Engineer: A histidine sits on a target loop at this site, in a surface lined with tryptophans. The target is an exonuclease domain-containing protein from Alicyclobacillaceae, and the design is a 71-residue minibinder.

Target: MRQELADNPADENWAERIWDTRLEDADYFVVDIETSGFSAMNDKVLSLAAGCARGSDLPCVIDQYDIVRHERVDEIPELIWQLTGLSREDIEGGKEWRDVLFRALSLSANRVWIAHHARHEVSFLQRHTRLLWKTQIHPIVVDTAVVAQSLLRLGKVPTLDFVCEWLGIPITNRHCADEDVLMTAAVWKREIELCQSIGLETVGNVIEWSISHAGA

Starting binder: NKNDEFWLRPVSAQIRKNSSGEDIVLYSAETSFGLILNQFYTLEQFLEEWGVTKEQLESDDLIEILDKKIQ

Predicted starting complex, target first:
């Protein structure tokens, strides 16, 4: 009897191992996108930032920060320019979205996704992966807003600003993707500690608990 | 591997109960760049999206079945 594929991860369910991994031992992909609006179908991704860290090493450094090139910038609302601080020149000189997304997906491999209002990031990245490569992704993701909502028993998901103030995390340059990644990583570090204090030990524990207690 | 573009090749899937007693599927796929993406589905979502039955999900042939669906 041969131990089948002992050196080959293909025989094991890595998703199950990640789901059951302790919060401090899991590897995270903290991601933020800035967009021209909220519709993954109709709006543009303007920038993407990401940072990777093991839970015990949080927060993180920025491993990716890319501004995305677009030809038709006249459709972007003026408020978006004001909020993000991006210029039309930044966008016109940005990188091709296909390359930006490919790098992000590569960085995200074997990592739990972390984002604040993660439905936003997941819906944009999921739709565009499907459009560019005919591939549907369903990442294992923790939404720091939902975790905060559940811990605080809020009626709706809180803004990143609110959570940072609650946790004593300095707020810098909101709506800059790289700055928001750093704040989200710091939030997640503190939320891990709070989750552990109430007996939530693994990635799966937090995901299941936070979803079950959202809006309660 | 069929080409140099992004794709996912199925590696493994496990059906299990979450803490609320609901069935979920934890699915791992290898990317065209050699790294693993780990994915989460509700059972119903997995069955619908892949066009498979629960019996197929639980069978020894699952990875072969999923691989054919990607083709």
């Amino acid at each position: 009897m041969r131990q089948e594929l002992a050196d080959n991860p293909a025989d094991e369910n890595w998703a199950e191992r990640i789901w059951d991994t302790r919060l401090e031992d899991a590897d995270y992909f903290v991601v933020d996108i800035e967009t021209s609006g909220f519709s993954a179908m109709n709006d543009k991704v303007l920038s993407l930032a990401a940072g990777c860290a093991r839970g015990s090493d949080l927060p993180c450094v920025i491993d990716q920060y890319d501004i995305v090139r677009h030809e038709r910038v006249d459709e972007i609302p003026e408020l978006i320019w004001q909020l993000t601080g991006l210029s039309r020149e930044d966008i016109e000189g940005g990188k091709e979205w296909r390359d930006v997304l490919f790098r992000a997906l590569s960085l995200s491999a074997n990592r739990v996704w972390i984002a604040h209002h993660a439905r936003h990031e997941v819906s944009f990245l999921q739709r565009h992966t499907r459009l560019l490569w005919k591939t549907q992704i369903h990442p294992i993701v923790v939404d720091t807003a939902v975790v905060a909502q559940s811990l605080l028993r809020l009626g709706k998901v809180p803004t990143l600003d609110f959570v940072c103030e609650w946790l004593g995390i300095p707020i810098t340059n909101r709506h800059c993707a790289d700055e928001d990644v750093l704040m989200t990583a710091a939030v997640w570090k503190r939320e891990i500690e709070l989750c552990q204090s109430i007996g939530l030990e693994t990635v799966g524990n937090v995901i299941e608990w936070s979803i079950s207690h959202a809006g309660a | 591997n069929k080409n140099d573009e992004f794709w996912l090749r199925p590696v493994s899937a496990q059906i299990r109960k979450n803490s609320s007693g609901e069935d979920i599927v934890l699915y791992s796929a290898e990317t065209s760049f050699g790294l693993i993406l780990n994915q989460f589905y509700t059972l119903e979502q997995f069955l619908e999206e892949w066009g498979v039955t629960k019996e197929q999900l639980e069978s020894d042939d699952l990875i072969e079945i999923l691989d054919k669906k990607i083709q």

Analyst: Every structure and effect here is a computed prediction, unconfirmed by experiment.

Engineer: The binder's K2 lies in a loop, with no lasting hold on the target. What does K2->Y do?

Analyst: It is predicted to stabilize the complex, and this variant becomes the running best. Y2 only grazes the target's R98, which hardly explains the gain.

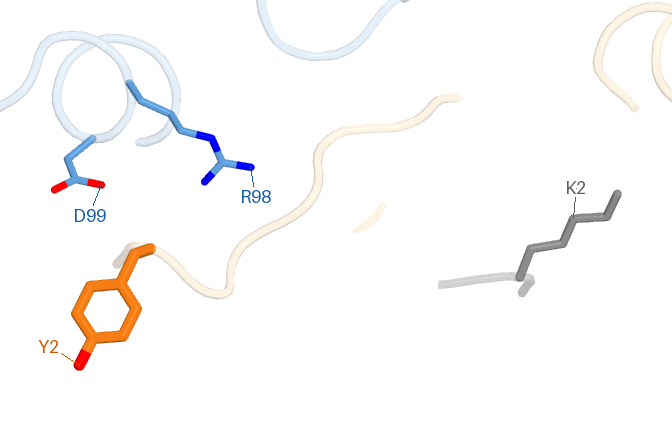
K2->Y near target R98 and D99, with the old binder overlaid on the new pose, the old side chain gray, the new one orange and target residues blue. Throughout, dashed lines are the polar contacts of just the one model drawn; the discussion ignores those that don't recur across predictions.

Engineer: On binder strand 3, I36 rests against target W14 and shares a backbone hydrogen bond with N110. What about I36->E?

Analyst: The mutation is predicted to destabilize the complex severely, so I36 stays. No reliable pose emerges. A charged carboxylate probably makes a poor substitute for hydrocarbon beside the tryptophan.

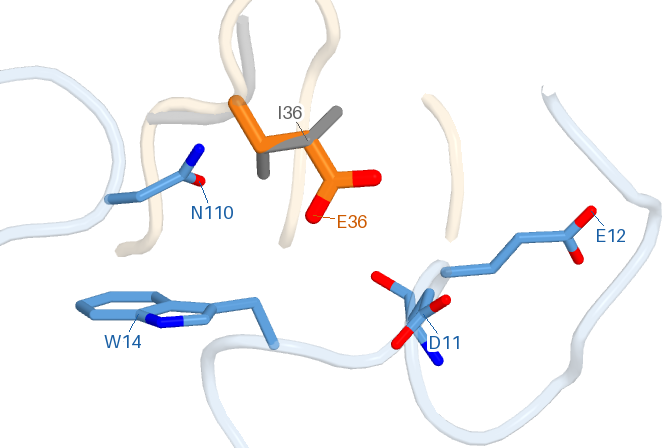
I36->E with target D11, E12, W14 and N110.

Engineer: On the same strand, Q39 touches target I137 and H138 and hydrogen-bonds to that histidine's backbone. How does Q39->W fare?

Analyst: Strong destabilization is predicted, and the binder's placement becomes uncertain. Tryptophan may be too bulky to reproduce the amide's bond.

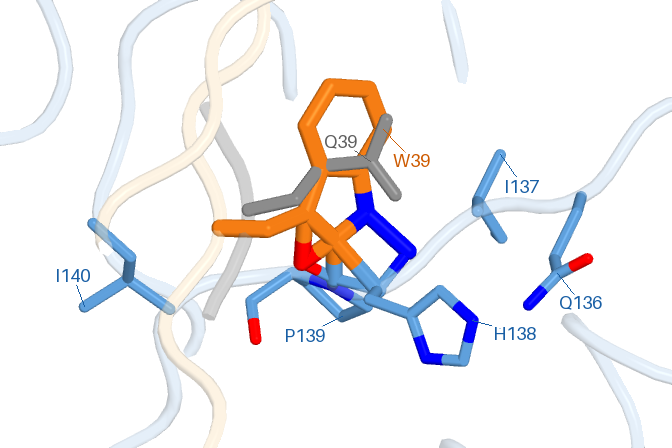
Q39->W beside the target loop from Q136 to I140.

Engineer: The binder's loop residue F33 meets target F102, L105 and S106. And F33->V?

Analyst: That is predicted to destabilize the complex and is dropped. Valine keeps F102 and S106 but misses L105, while binder V11 and S28 lose target W14. A short, branched side chain may suit this loop poorly.

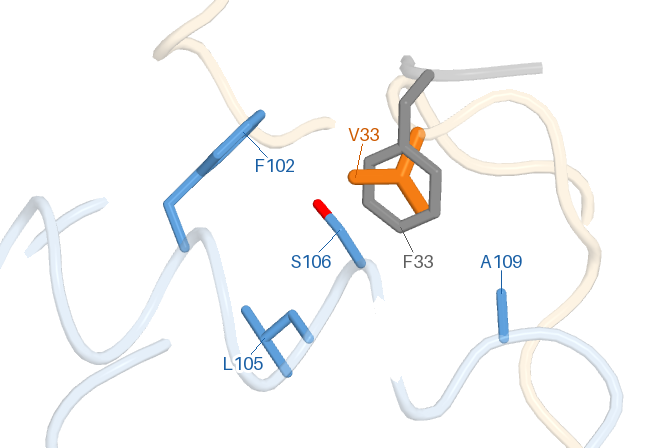
F33->V with target F102, L105, S106 and A109.

Engineer: F40, on binder strand 3, leans on target W19 and pairs its backbone with H138. What comes of F40->I?

Analyst: The variant is predicted to stabilize the complex and takes over as the running best. I40 keeps both interactions and adds target I140. Elsewhere, binder Q45 gains a hydrogen bond to H138, and F33 loses target L105. Isoleucine likely fits between W19 and I140 better than a flat ring.

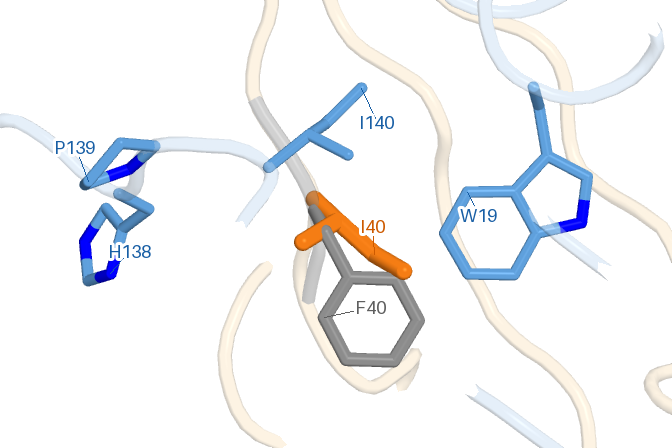
F40->I with target W19, H138, P139 and I140.

Engineer: F6, in a binder loop, nestles among target F102, L105, T129, W133 and T135. What happens with F6->Y?

Analyst: It is predicted to destabilize the complex sharply, leaving no dependable pose. The largely hydrophobic pocket may have neither room nor a partner for the added hydroxyl.

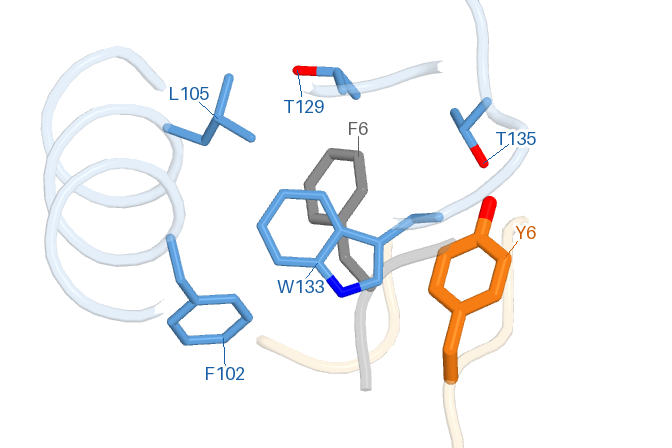
F6->Y overlaid on the earlier pose, among target F102, L105, T129, W133 and T135.

Engineer: Y41, on binder strand 3, lies against target H138. How about Y41->N?

Analyst: A large loss of stability is predicted, and the binder cannot be placed with confidence. Asparagine presumably lacks the broad face that tyrosine offers the histidine.

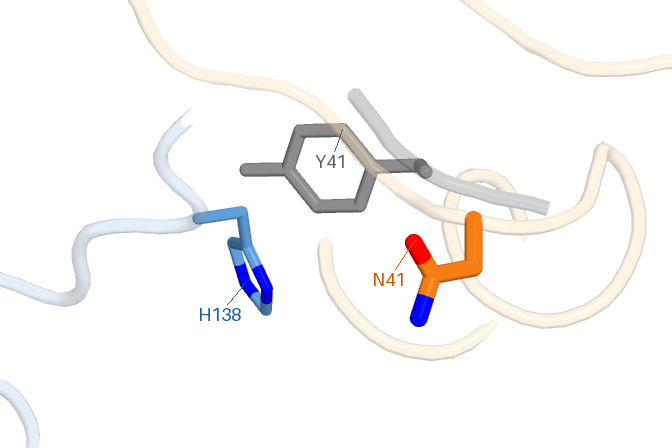
Y41->N overlaid on the earlier pose, beside target H138.

Engineer: Back at binder F6, in the pocket around target F102 and W133, what does F6->K give?

Analyst: Lysine is predicted to destabilize the complex greatly, with no trustworthy pose to inspect. Losing the ring and burying a charge are both plausible costs.

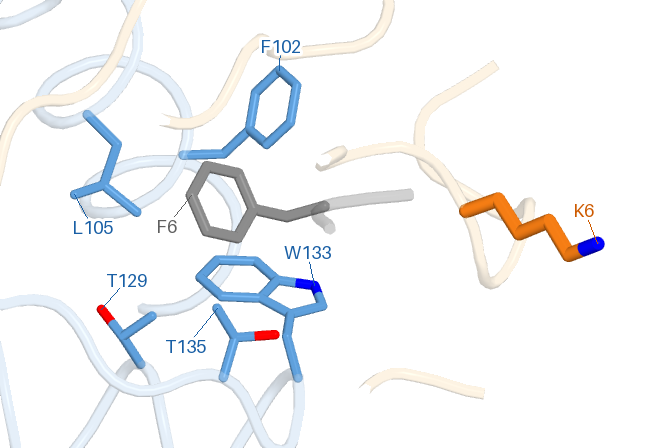
F6->K overlaid on the earlier pose, among target F102, L105, T129, W133 and T135.

Engineer: And Q39->R, replacing the binder glutamine that bonds to the backbone of target H138?

Analyst: The prediction is a far less stable complex, with an unresolved pose. Arginine can donate hydrogen bonds but, like tryptophan, may be too large for this spot.

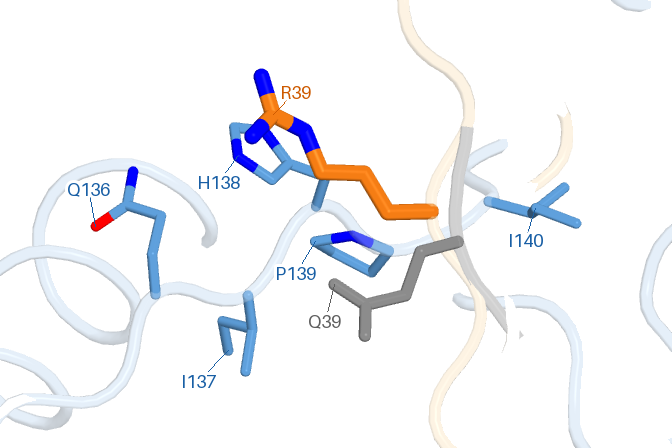
Q39->R overlaid on the earlier pose, beside target Q136 through I140.

Engineer: The binder's loop residue S19 hydrogen-bonds to target E208 through both backbone and side chain. What about S19->R?

Analyst: It is predicted to destabilize the complex heavily. Arginine touches E208 and keeps the backbone bond, but the side-chain bond goes and no salt bridge replaces it. Binder E49 also loses its packing against target Q136 and H138. Serine's short reach probably matters more than opposite charge.

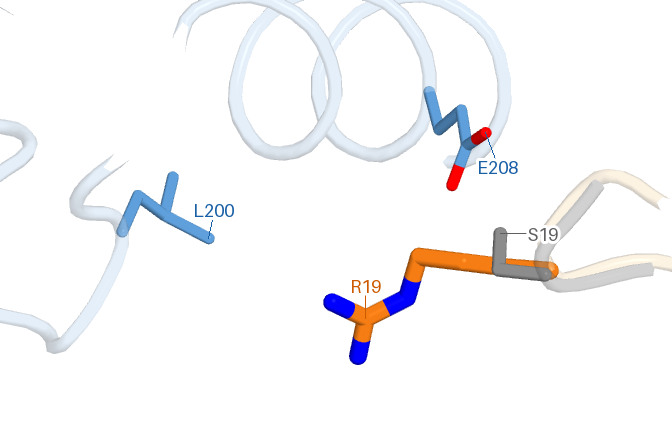
S19->R with target L200 and E208.

Engineer: Next door on binder strand 1, N18 also contacts target E208. How does N18->K compare?

Analyst: Predicted stability falls steeply. Lysine still touches E208, without a salt bridge, while contacts shift elsewhere: binder V11 and S12 lose target W14, and I36 picks it up. These mixed changes offer no clear explanation.

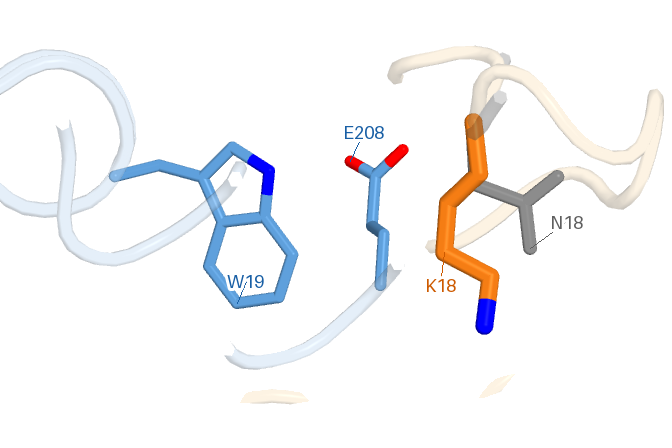
N18->K with target W19 and E208.

Engineer: In the running best, binder F33 touches target F102 and S106. What does F33->E do?

Analyst: This mutation is predicted to stabilize the complex, and it joins Y2 and I40 in the running best. Glutamate stays against F102 and hydrogen-bonds to S106, which binder L35 now touches too. It seems to offer the reach and polar tip that valine lacks, though contacts also rearrange around target E12 to E16.

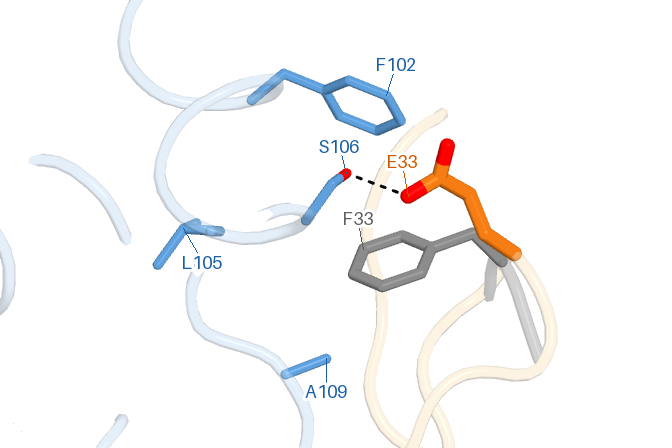
F33->E with target F102, L105, S106 and A109.

Engineer: E64, on binder helix 3, has no persistent partner on the target. And E64->Q?

Analyst: Predicted stability is essentially unchanged, so E64 stays. Glutamine finds no steady partner either, which probably explains the tolerance despite some contact shifts elsewhere.

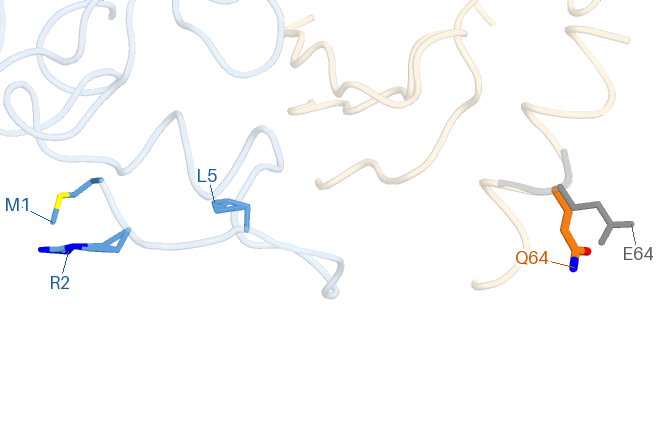
E64->Q with target M1, R2 and L5.

Engineer: Binder I36 still sits against target W14, its backbone bonded to N110. What follows from I36->L?

Analyst: It is predicted to destabilize the complex drastically, and no credible pose remains. Since leucine is hydrophobic too, the position may depend on isoleucine's shape, whose branching near the backbone favors a strand.

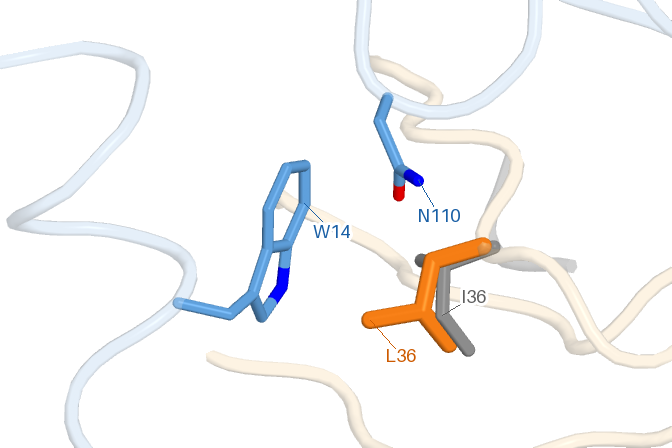
I36->L with target W14 and N110.

Engineer: Binder I40 spans target W19 and I140 and pairs with H138. How about I40->V?

Analyst: The complex is predicted to be about as stable, and the running best keeps I40. Valine preserves all those interactions, suggesting that either branched side chain fits.

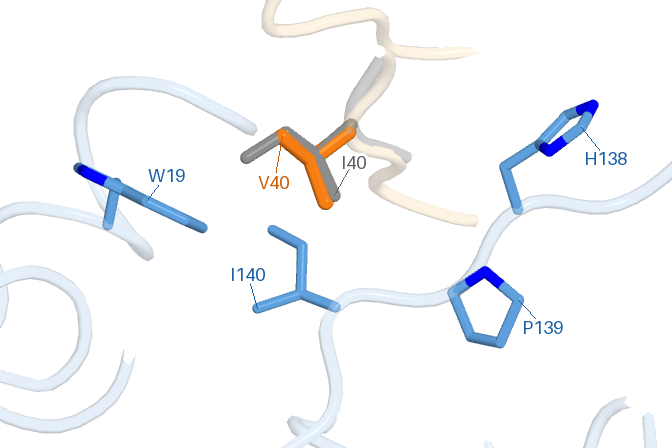
I40->V with target W19, H138, P139 and I140.

Engineer: What about F6->L, where the binder's ring meets target F102, L105, T129, W133 and T135?

Analyst: Leucine is predicted to destabilize the complex strongly. It retains F102 and W133 and makes a backbone hydrogen bond to T135, but no longer reaches L105 or T129. Binder D4 also loses W133, and E5 loses its salt bridge with target R98. Leucine apparently underfills the pocket.

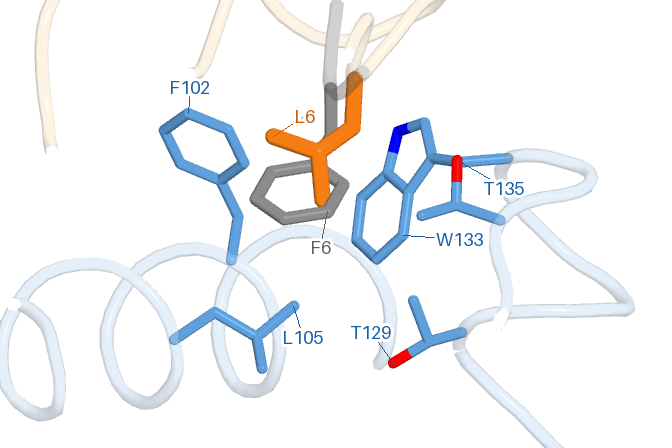
F6->L among target F102, L105, T129, W133 and T135.

Engineer: Q14, on binder strand 1, touches target N13 and E16. What does Q14->K change?

Analyst: The predicted effect on stability is neutral, so Q14 remains. Lysine keeps N13 and forms a salt bridge with E16, whose benefit may be offset by the cost of shedding water.

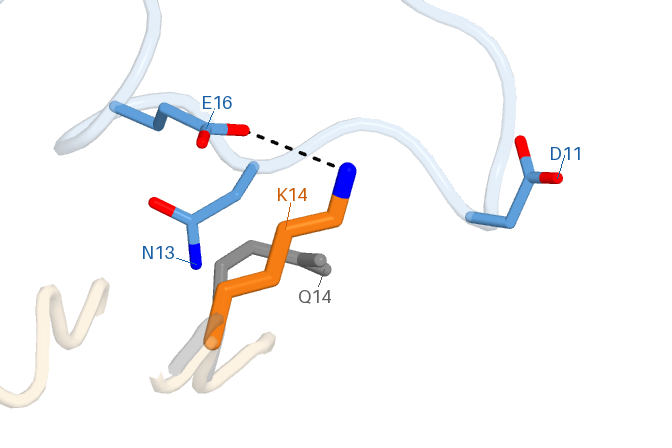
Q14->K with target D11, N13 and E16.

Engineer: Which variant ranks highest overall?

Analyst: The one carrying K2->Y, F40->I and F33->E, predicted to form a far more stable complex than the starting binder, with a confidently modelled interface.

Its sequence: NYNDEFWLRPVSAQIRKNSSGEDIVLYSAETSEGLILNQIYTLEQFLEEWGVTKEQLESDDLIEILDKKIQ

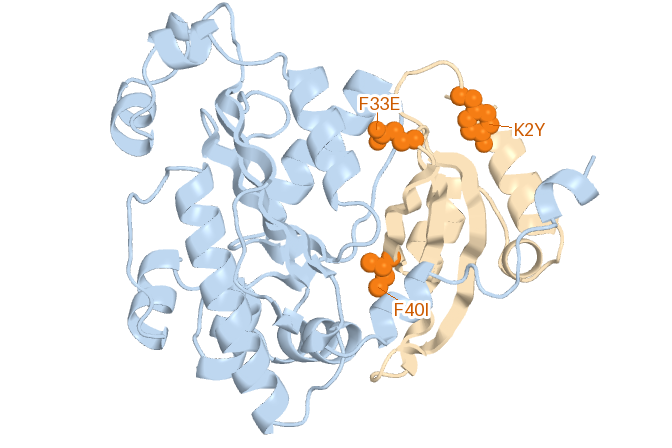
The whole final complex, with the target pale blue, the binder pale orange and the side chains that differ from the start as orange spheres.

Engineer: So what does this target want from a binder?

Analyst: The predictions favor a strand whose backbone bonds to target N110 and H138. Along it, they prefer isoleucine at binder position 36 against target W14, glutamine at 39 and tyrosine at 41 around H138, and isoleucine or valine at 40 between W19 and I140. Beyond that strand, they favor phenylalanine at 6 in the pocket by target F102 and W133, glutamate at 33 reaching S106, and the small, polar asparagine and serine at 18 and 19 beside E208. Tyrosine at 2 helps for unclear reasons, while 14 and 64 tolerate the mutations tried.

They disfavor bulkier residues at 39, valine at 33, asparagine at 41, charges at 6 or 36, and long positive side chains facing target E208. At binder positions 6 and 36, even close chemical relatives are predicted to destabilize the complex, so shape appears to matter as much as hydrophobicity.